The target is sorting nexin-12: MSDTAVADTRRLNSKPQDLTDAYGPPSNFLEIDIFNPQTVGVGRARFTTYEVRMRTNLPIFKLKESCVRRRYSDFEWLKNELERDSKIVVPPLPGKALKRHPFRGDEGIFEESFIEERRQGLEQFINKIAGHPLAQNERCLHMFLQEEAIDRNYVAGKVLGEKDC

The starting minibinder, 82 residues long: SEEKQKWYEEKLKELEKNYEKSKKEYEEYYKEIFEASKKKNAGDPELIEEIRKILEESLKEYLKNIEESFEERVEILKKLAQ

A model of the two together, with the target as the first chain:
Amino acid sequence: MSDTAVADTRRLNSKPQDLTDAYGPPSNFLEIDIFNPQTVGVGRARFTTYEVRMRTNLPIFKLKESCVRRRYSDFEWLKNELERDSKIVVPPLPGKALKRHPFRGDEGIFEESFIEERRQGLEQFINKIAGHPLAQNERCLHMFLQEEAIDRNYVAGKVLGEKDC
Amino acid sequence: SEEKQKWYEEKLKELEKNYEKSKKEYEEYYKEIFEASKKKNAGDPELIEEIRKILEESLKEYLKNIEESFEERVEILKKLAQ
Repeated sequence: MSDTAVADTRRLNSKPQDLTDAYGPPSNFLEIDIFNPQTVGVGRARFTTYEVRMRTNLPIFKLKESCVRRRYSDFEWLKNELERDSKIVVPPLPGKALKRHPFRGDEGIFEESFIEERRQGLEQFINKIAGHPLAQNERCLHMFLQEEAIDRNYVAGKVLGEKDC
Repeated sequence: SEEKQKWYEEKLKELEKNYEKSKKEYEEYYKEIFEASKKKNAGDPELIEEIRKILEESLKEYLKNIEESFEERVEILKKLAQ
């Protein structure tokens, strides 16, 4: 895939517009931040969640601002759903284990450096894909960004040209 | 006042120029996406047509949003020029 095959639409403009920007250019924006990692559970049941915050003025999104918590496997789900129809080139996720810093068993994935490195990769992933017009037309993206819980048995479909179900 | 009217006209020209530039940039971006999609899905004309329709509707919404923002900013400039 070439640079022209994968559009980078991360942060369609750097900030929300307000009245004091009357002299600046008109713009759309979509801003997604990933932060506040929290490890939950004990022992083998531990996993890390991240806060995913979206802010936008795009009318295709139901909410102008949302904040949900997601874990790595939720991003894997989103990537797989977007790839199903071969309509878009979905950017890669950060790896489950980083070769540069291999760790023993489960403890390595709970180290602060791994969690932060993953946070950065997940943020790059979601910002590259969420601004893509074909991805924005998939209901899975809207559920991932806006719904408190992901219903993996959801009814797949397109946003444009369909009424809300 | 004549000074405020001249200021308004200058700012309106700047806003119009930036609006047209943004419009062109989105149109070019959508063309690039469509060309990439045609290459990836070569041999499936029904899927390519579906993608074309999706991109056309999406671009239309983006341009409408930019136009509405432009119109709001023109109204703010008019109020400031009074």

The binder lays two helices across the target, the first running through the low 40s and the second from the later 40s onward. They meet a proline-rich target loop from A22 to N28, the nearby L58 and P59, a helical patch around P133 and L134, and K87. Every structure and every effect on binding here comes from computation, not experiment.

Each variant is built on the best design so far, the incumbent, and compared with it. Swaps always refer to binder residues, and target residues are marked as such.

## Variant 1: Y30R + I66V

Y30 rests on target P133, and I66 on target P26. The predicted effect is strongly negative, and the variant has no reliable pose. Both swaps plausibly weaken nonpolar packing against a proline, but their shares cannot be separated.

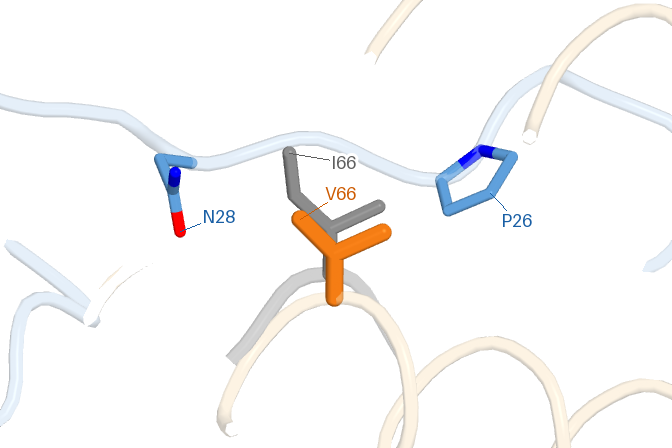
I66V near target P26 and N28, with the variant laid onto the earlier pose, the old side chain gray, the new one orange and target residues blue. Dashes in these pictures mark polar contacts in a single prediction; some don't hold up in repeat predictions, and the text doesn't count them.

## Variant 2: E61L

E61 has no stable contact with the target. Leucine has a positive predicted effect, giving a new incumbent. L61 packs against target P59, I60 and L160, and binder Y62 also gains contact with P59 and I60. This greasy patch probably suits a hydrocarbon side chain better than a carboxylate, which is costly to strip of water.

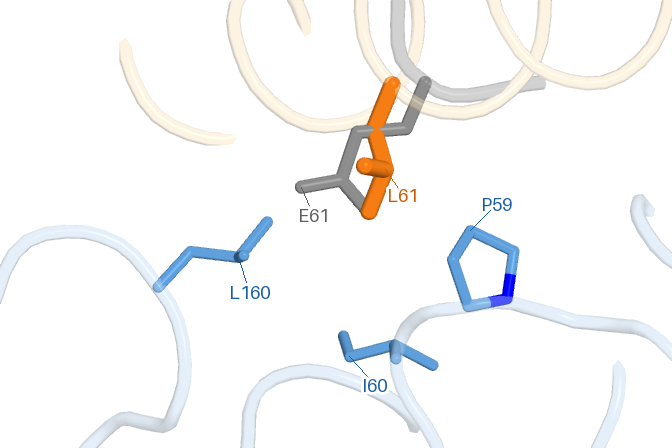
E61L with target P59, I60 and L160.

## Variant 3: Y30K + L80V

Y30 sits on target P133, while L80 only grazes target Y23. The predicted effect is large and negative. V80 still grazes Y23, but K30 finds no lasting partner, making the lost ring-on-proline packing the likelier cause.

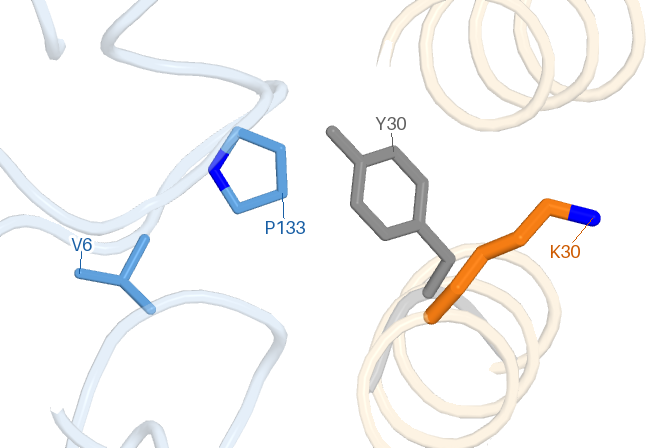
Y30K with target V6 and P133.

## Variant 4: Y29Q + N41Y

Y29 hydrogen-bonds to the backbone of target G131, and N41 brushes target S86 and K87. Together the swaps have a negative predicted effect. Y41 packs on K87 and bonds to its backbone, but Q29 holds nothing consistently. Glutamine may be too short and flexible to replace that tyrosine.

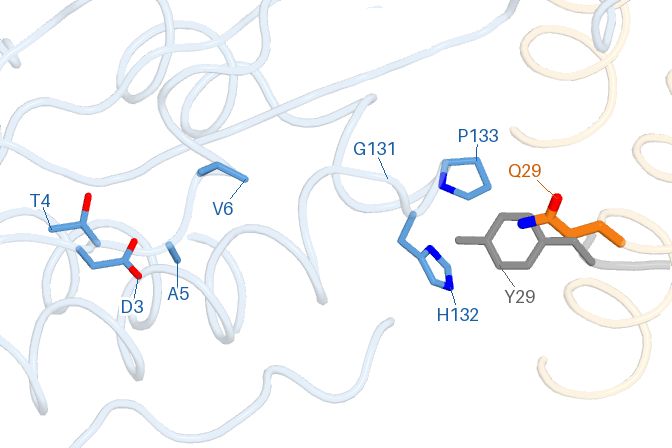
Y29Q with target V6, G131, H132 and P133.

## Variant 5: S37T + R73L

S37 lightly touches target L134. R73 lies on target P26 and hydrogen-bonds to the backbone of G24 and P25. The predicted effect comes out negative. T37 changes little, while L73 keeps the packing but loses the bonds. The loop's exposed carbonyls seem to want a donor, which leucine's side chain lacks.

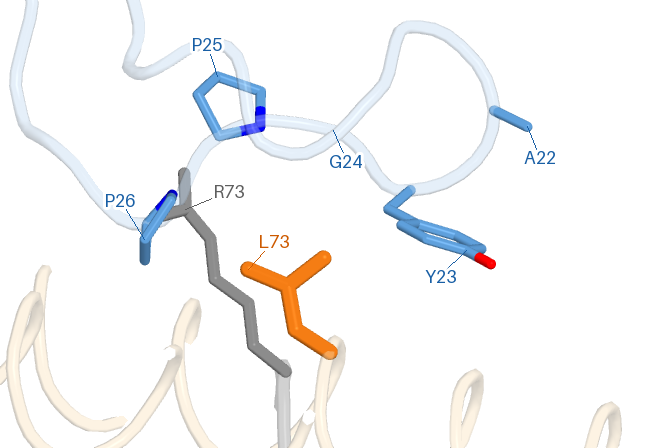
R73L with target G24, P25 and P26.

## Variant 6: K11N + L55I

K11 has no persistent contact, and L55 packs against target P133 and L134. This pair has a strongly negative predicted effect. N11 gains a hydrogen bond to target Y23, but I55 merely skims L134, and binder Y29 loses its bond to target G131. Isoleucine branches closer to the backbone and may fit this patch less well.

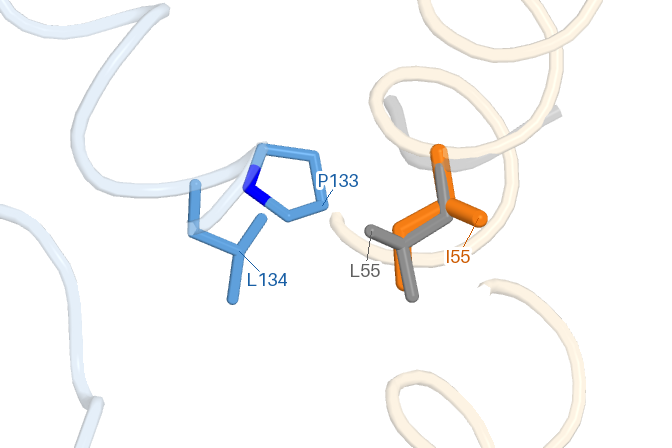
L55I with target P133 and L134.

## Variant 7: N18G + N41Y + S58F + Y62N

N18 rests on target P25, N41 brushes target S86 and K87, and S58 grazes target P133 and L160. Y62 packs against target L58, P59, I60 and Q136, with hydrogen bonds to Q136 and N28.

The predicted effect is positive, and all four swaps carry forward. F58 spans target I60, P133, Q136, N137 and L160, while N62 retains only a backbone bond to N28. Y41 again engages K87, and G18 hardly reaches the target. The ring at 58 may take over from the one at 62, though no swap is tested alone.

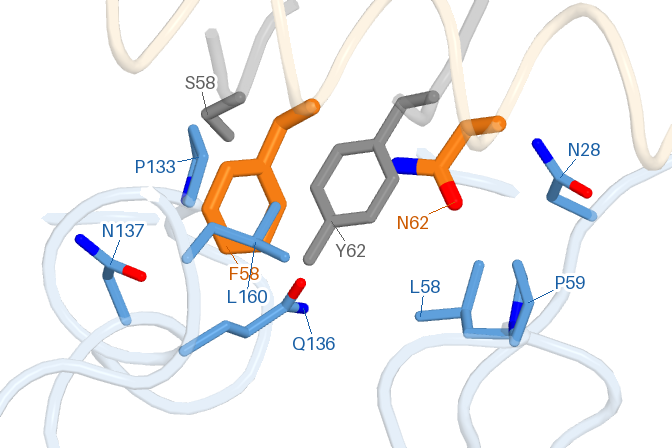
Y62N and S58F with target N28, P59, P133, Q136, N137 and L160.

## Variant 8: S69Q + R73K

S69 just reaches target P26. R73 packs on target A22 and P26 and bonds to the backbone of G24 and P25. With a positive predicted effect, this pair becomes the incumbent. Q69 lies on P26 and hydrogen-bonds to target N28 and the S27 backbone, while K73 bonds to the backbone of target D21 and G24. Long side chains with polar tips likely suit this loop because they can both cover proline and reach backbone.

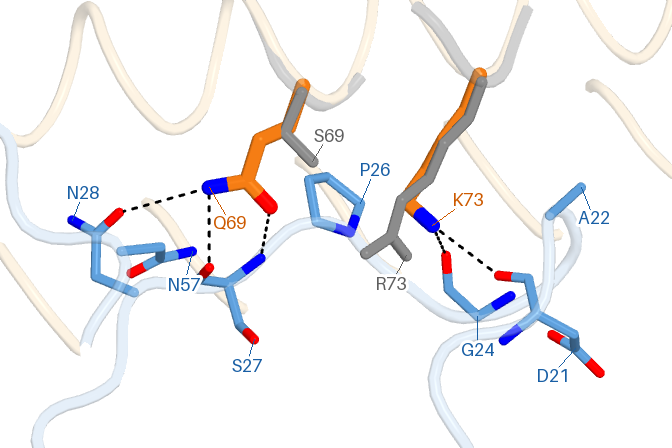
R73K and S69Q with target D21, G24, P26, S27 and N28.

## Variant 9: I33K + I76S

I33 packs on target P133, and I76 on target A22. The predicted effect is sharply negative, with no dependable pose to inspect. Placing a charge beside P133 may be costly, although the loss of I76 could also contribute.

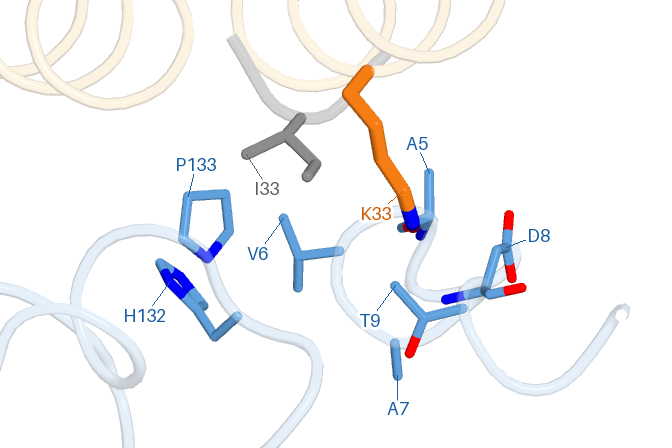
I33K with target A7, H132 and P133.

## Variant 10: L55I + F58Y + Q69N + F70V

L55 covers target P133 and L134, and F58 spans the patch from target I60 to L160. Q69 and F70 both rest on target P26, with Q69 also bonding to S27 and N28.

The combined predicted effect is negative. Y58 adds hydrogen bonds to target Q136 and N137, and V70 still touches P26. However, I55 again loses packing and the shorter N69 loses its bonds, which may outweigh the gains.

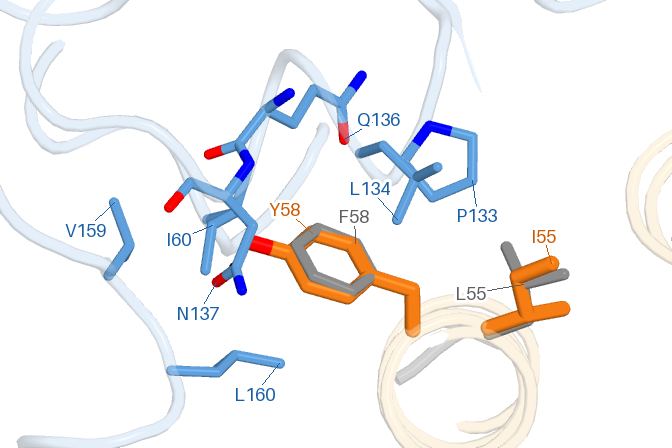
F58Y and L55I with target P133, L134, Q136 and N137.

## Variant 11: G18N + Y41H + F58D + F70Y

G18 grazes target P25 and P26, Y41 holds target K87, F58 fills its broad patch, and F70 meets P26. Here the predicted effect is negative. N18 regains P25 and H41 keeps K87, but Y70 scarcely touches P26 and D58 retains only target L160. Binder L61 also loses target P59 and I60. A small charged residue is probably a poor substitute for the ring at 58.

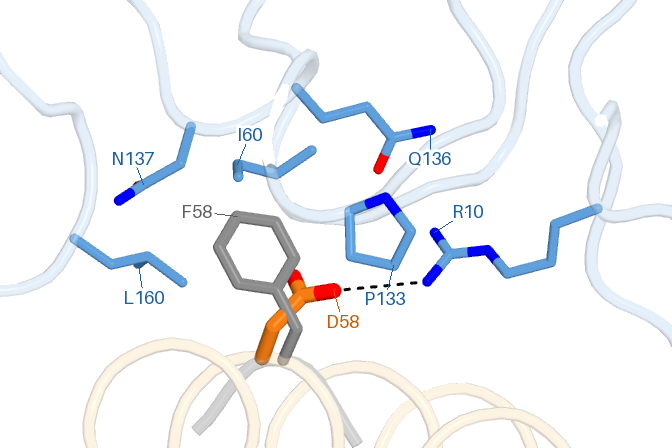
F58D with target I60, P133, Q136, N137 and L160.

## Variant 12: K11R + Y26Q

K11 has no regular partner, while Y26 packs on target L12 and N28. The swaps have a positive predicted effect and enter the incumbent. Binder R11 likewise makes no lasting contact, and Q26 keeps N28. Binder Y29 now packs on target A7 and L12 and bonds to the A7 backbone, so removing the ring at 26 may make room for it.

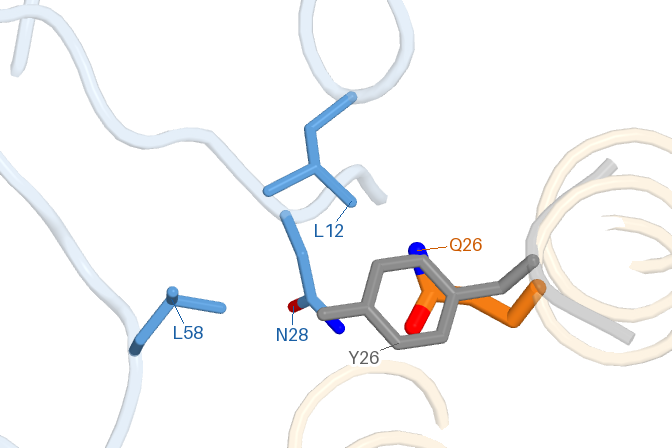
Y26Q with target L12, N28 and L58.

## Variant 13: Y30R + E32Q + N65F + Q69I

Y30 lies on target P133, and E32 forms a salt bridge with target R11. N65 and Q69 hydrogen-bond to target N28 and to the backbone of N57 and S27, respectively.

A large negative effect is predicted. R30 and Q32 lose their partners, while F65 and I69 pack against the target without hydrogen bonds. Any of these losses could matter, though every variant with a charge at 30 has fared badly.

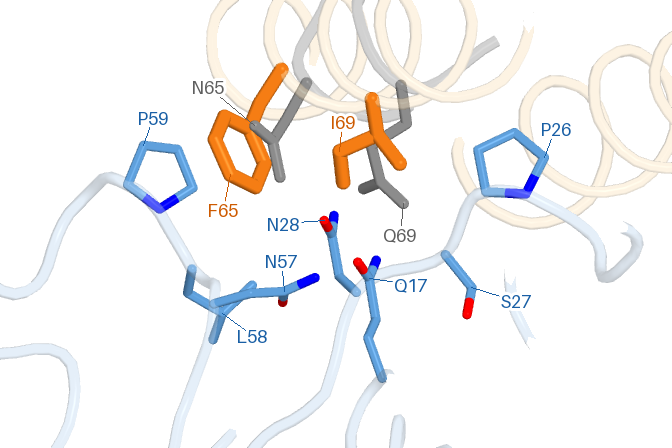
Q69I and N65F with target P26, S27, N28, N57 and P59.

## Variant 14: E50D

E50 has no stable target contact in the incumbent. The predicted effect is neutral, and the incumbent stays. D50 finds no partner either, so this position seems to contribute little.

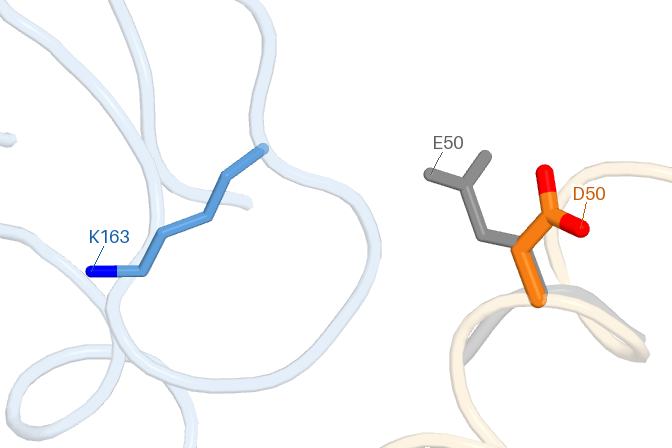
E50D with target K163.

## Variant 15: E32Y + I33L + I66S + Q69Y

E32 pairs with target R11, and I33 packs on target H132 and P133. I66 and Q69 both engage target P26 and N28. The predicted effect is heavily negative. The pose shifts, leaving Y32 and L33 without steady contacts and moving S66 and Y69 onto target P25. Disturbing both ends of this stretch of interface probably unseats the binder.

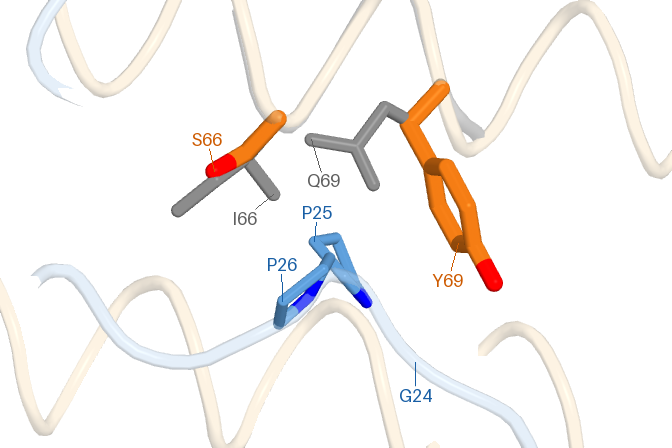
Q69Y and I66S with target G24, P25 and P26, the old binder laid onto the new pose.

## Variant 16: Y30F + I66T

Y30 contacts target P133, and I66 packs against target P26 and N28. The predicted effect of these swaps is negative. F30 keeps P133, while T66 keeps P26 and hydrogen-bonds to N28. Those contacts do not explain the result, though binder S22, Y29 and I33 each lose an interaction.

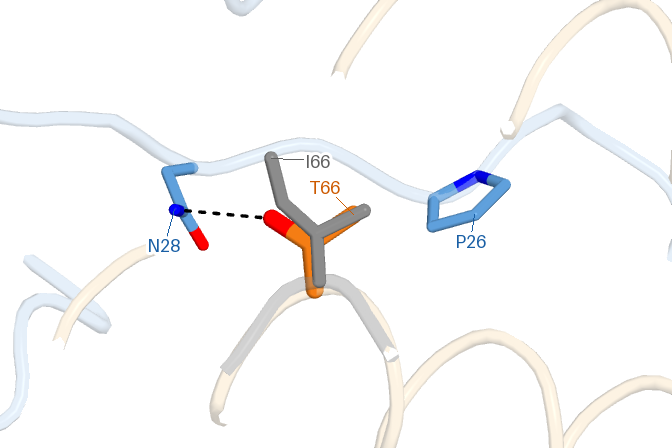
I66T with target P26 and N28.

## Variant 17: E32M + E50G + E57L + F58Y

E32 pairs with target R11, E50 is unengaged, E57 brushes target L160, and F58 covers its patch. The net predicted effect is neutral, so the incumbent stands. M32 loses the salt bridge, G50 stays unengaged and L57 grazes target G161. Y58 again bonds to target Q136 and N137, perhaps offsetting the loss.

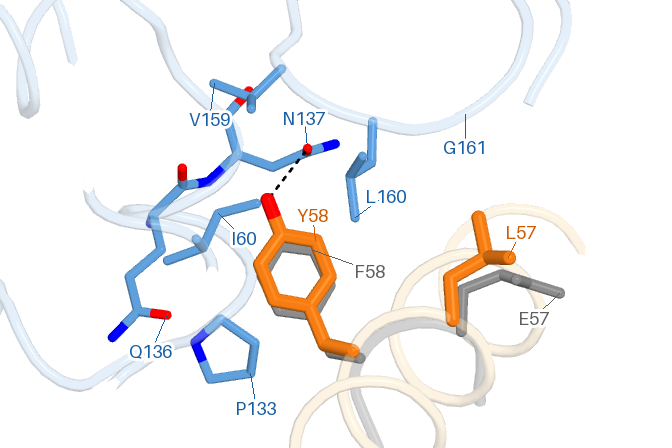
F58Y and E57L with target Q136, N137, L160 and G161.

## What this target wants

The best design is variant 12, carrying K11R + N18G + Y26Q + N41Y + S58F + E61L + Y62N + S69Q + R73K. Its modelled interface is confident, and its predicted binding is far better than the start's.

Its sequence: SEEKQKWYEERLKELEKGYEKSKKEQEEYYKEIFEASKKKYAGDPELIEEIRKILEEFLKLNLKNIEEQFEEKVEILKKLAQ

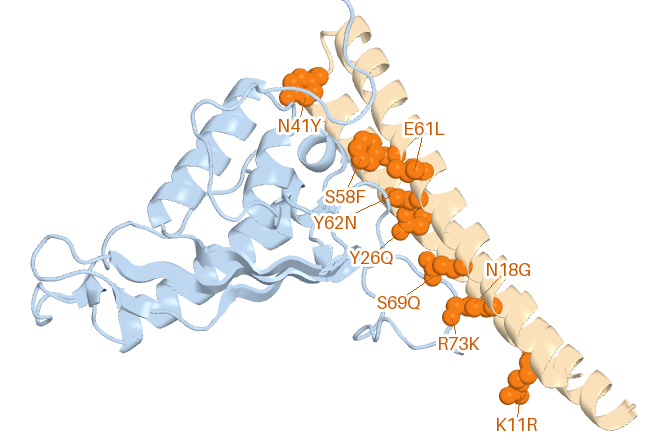
The final complex, with the target pale blue, the binder pale orange and side chains that differ from the start as orange spheres.

The predictions favor nonpolar cover around target P133 and L134, supplied by binder Y30, I33 and L55. Beside these, they favor an aromatic ring at 58 and leucine at 61, reaching target P59, I60 and L160. Only that leucine's benefit is shown by a lone swap.

Along the target's D21 to N28 loop, they favor mixed chemistry: binder I66 and F70 against P26, with N65, Q69 and K73 supplying hydrogen bonds. Binder Y29 links target A7 and G131, apparently helped by a smaller neighbor at 26, while position 50 looks tolerant.

Changes to avoid, judging from variants with several swaps, are charges at binder positions 30, 33 and 58, isoleucine at 55, smaller residues at 66, and side chains at 69 or 73 that cannot hydrogen-bond to the loop.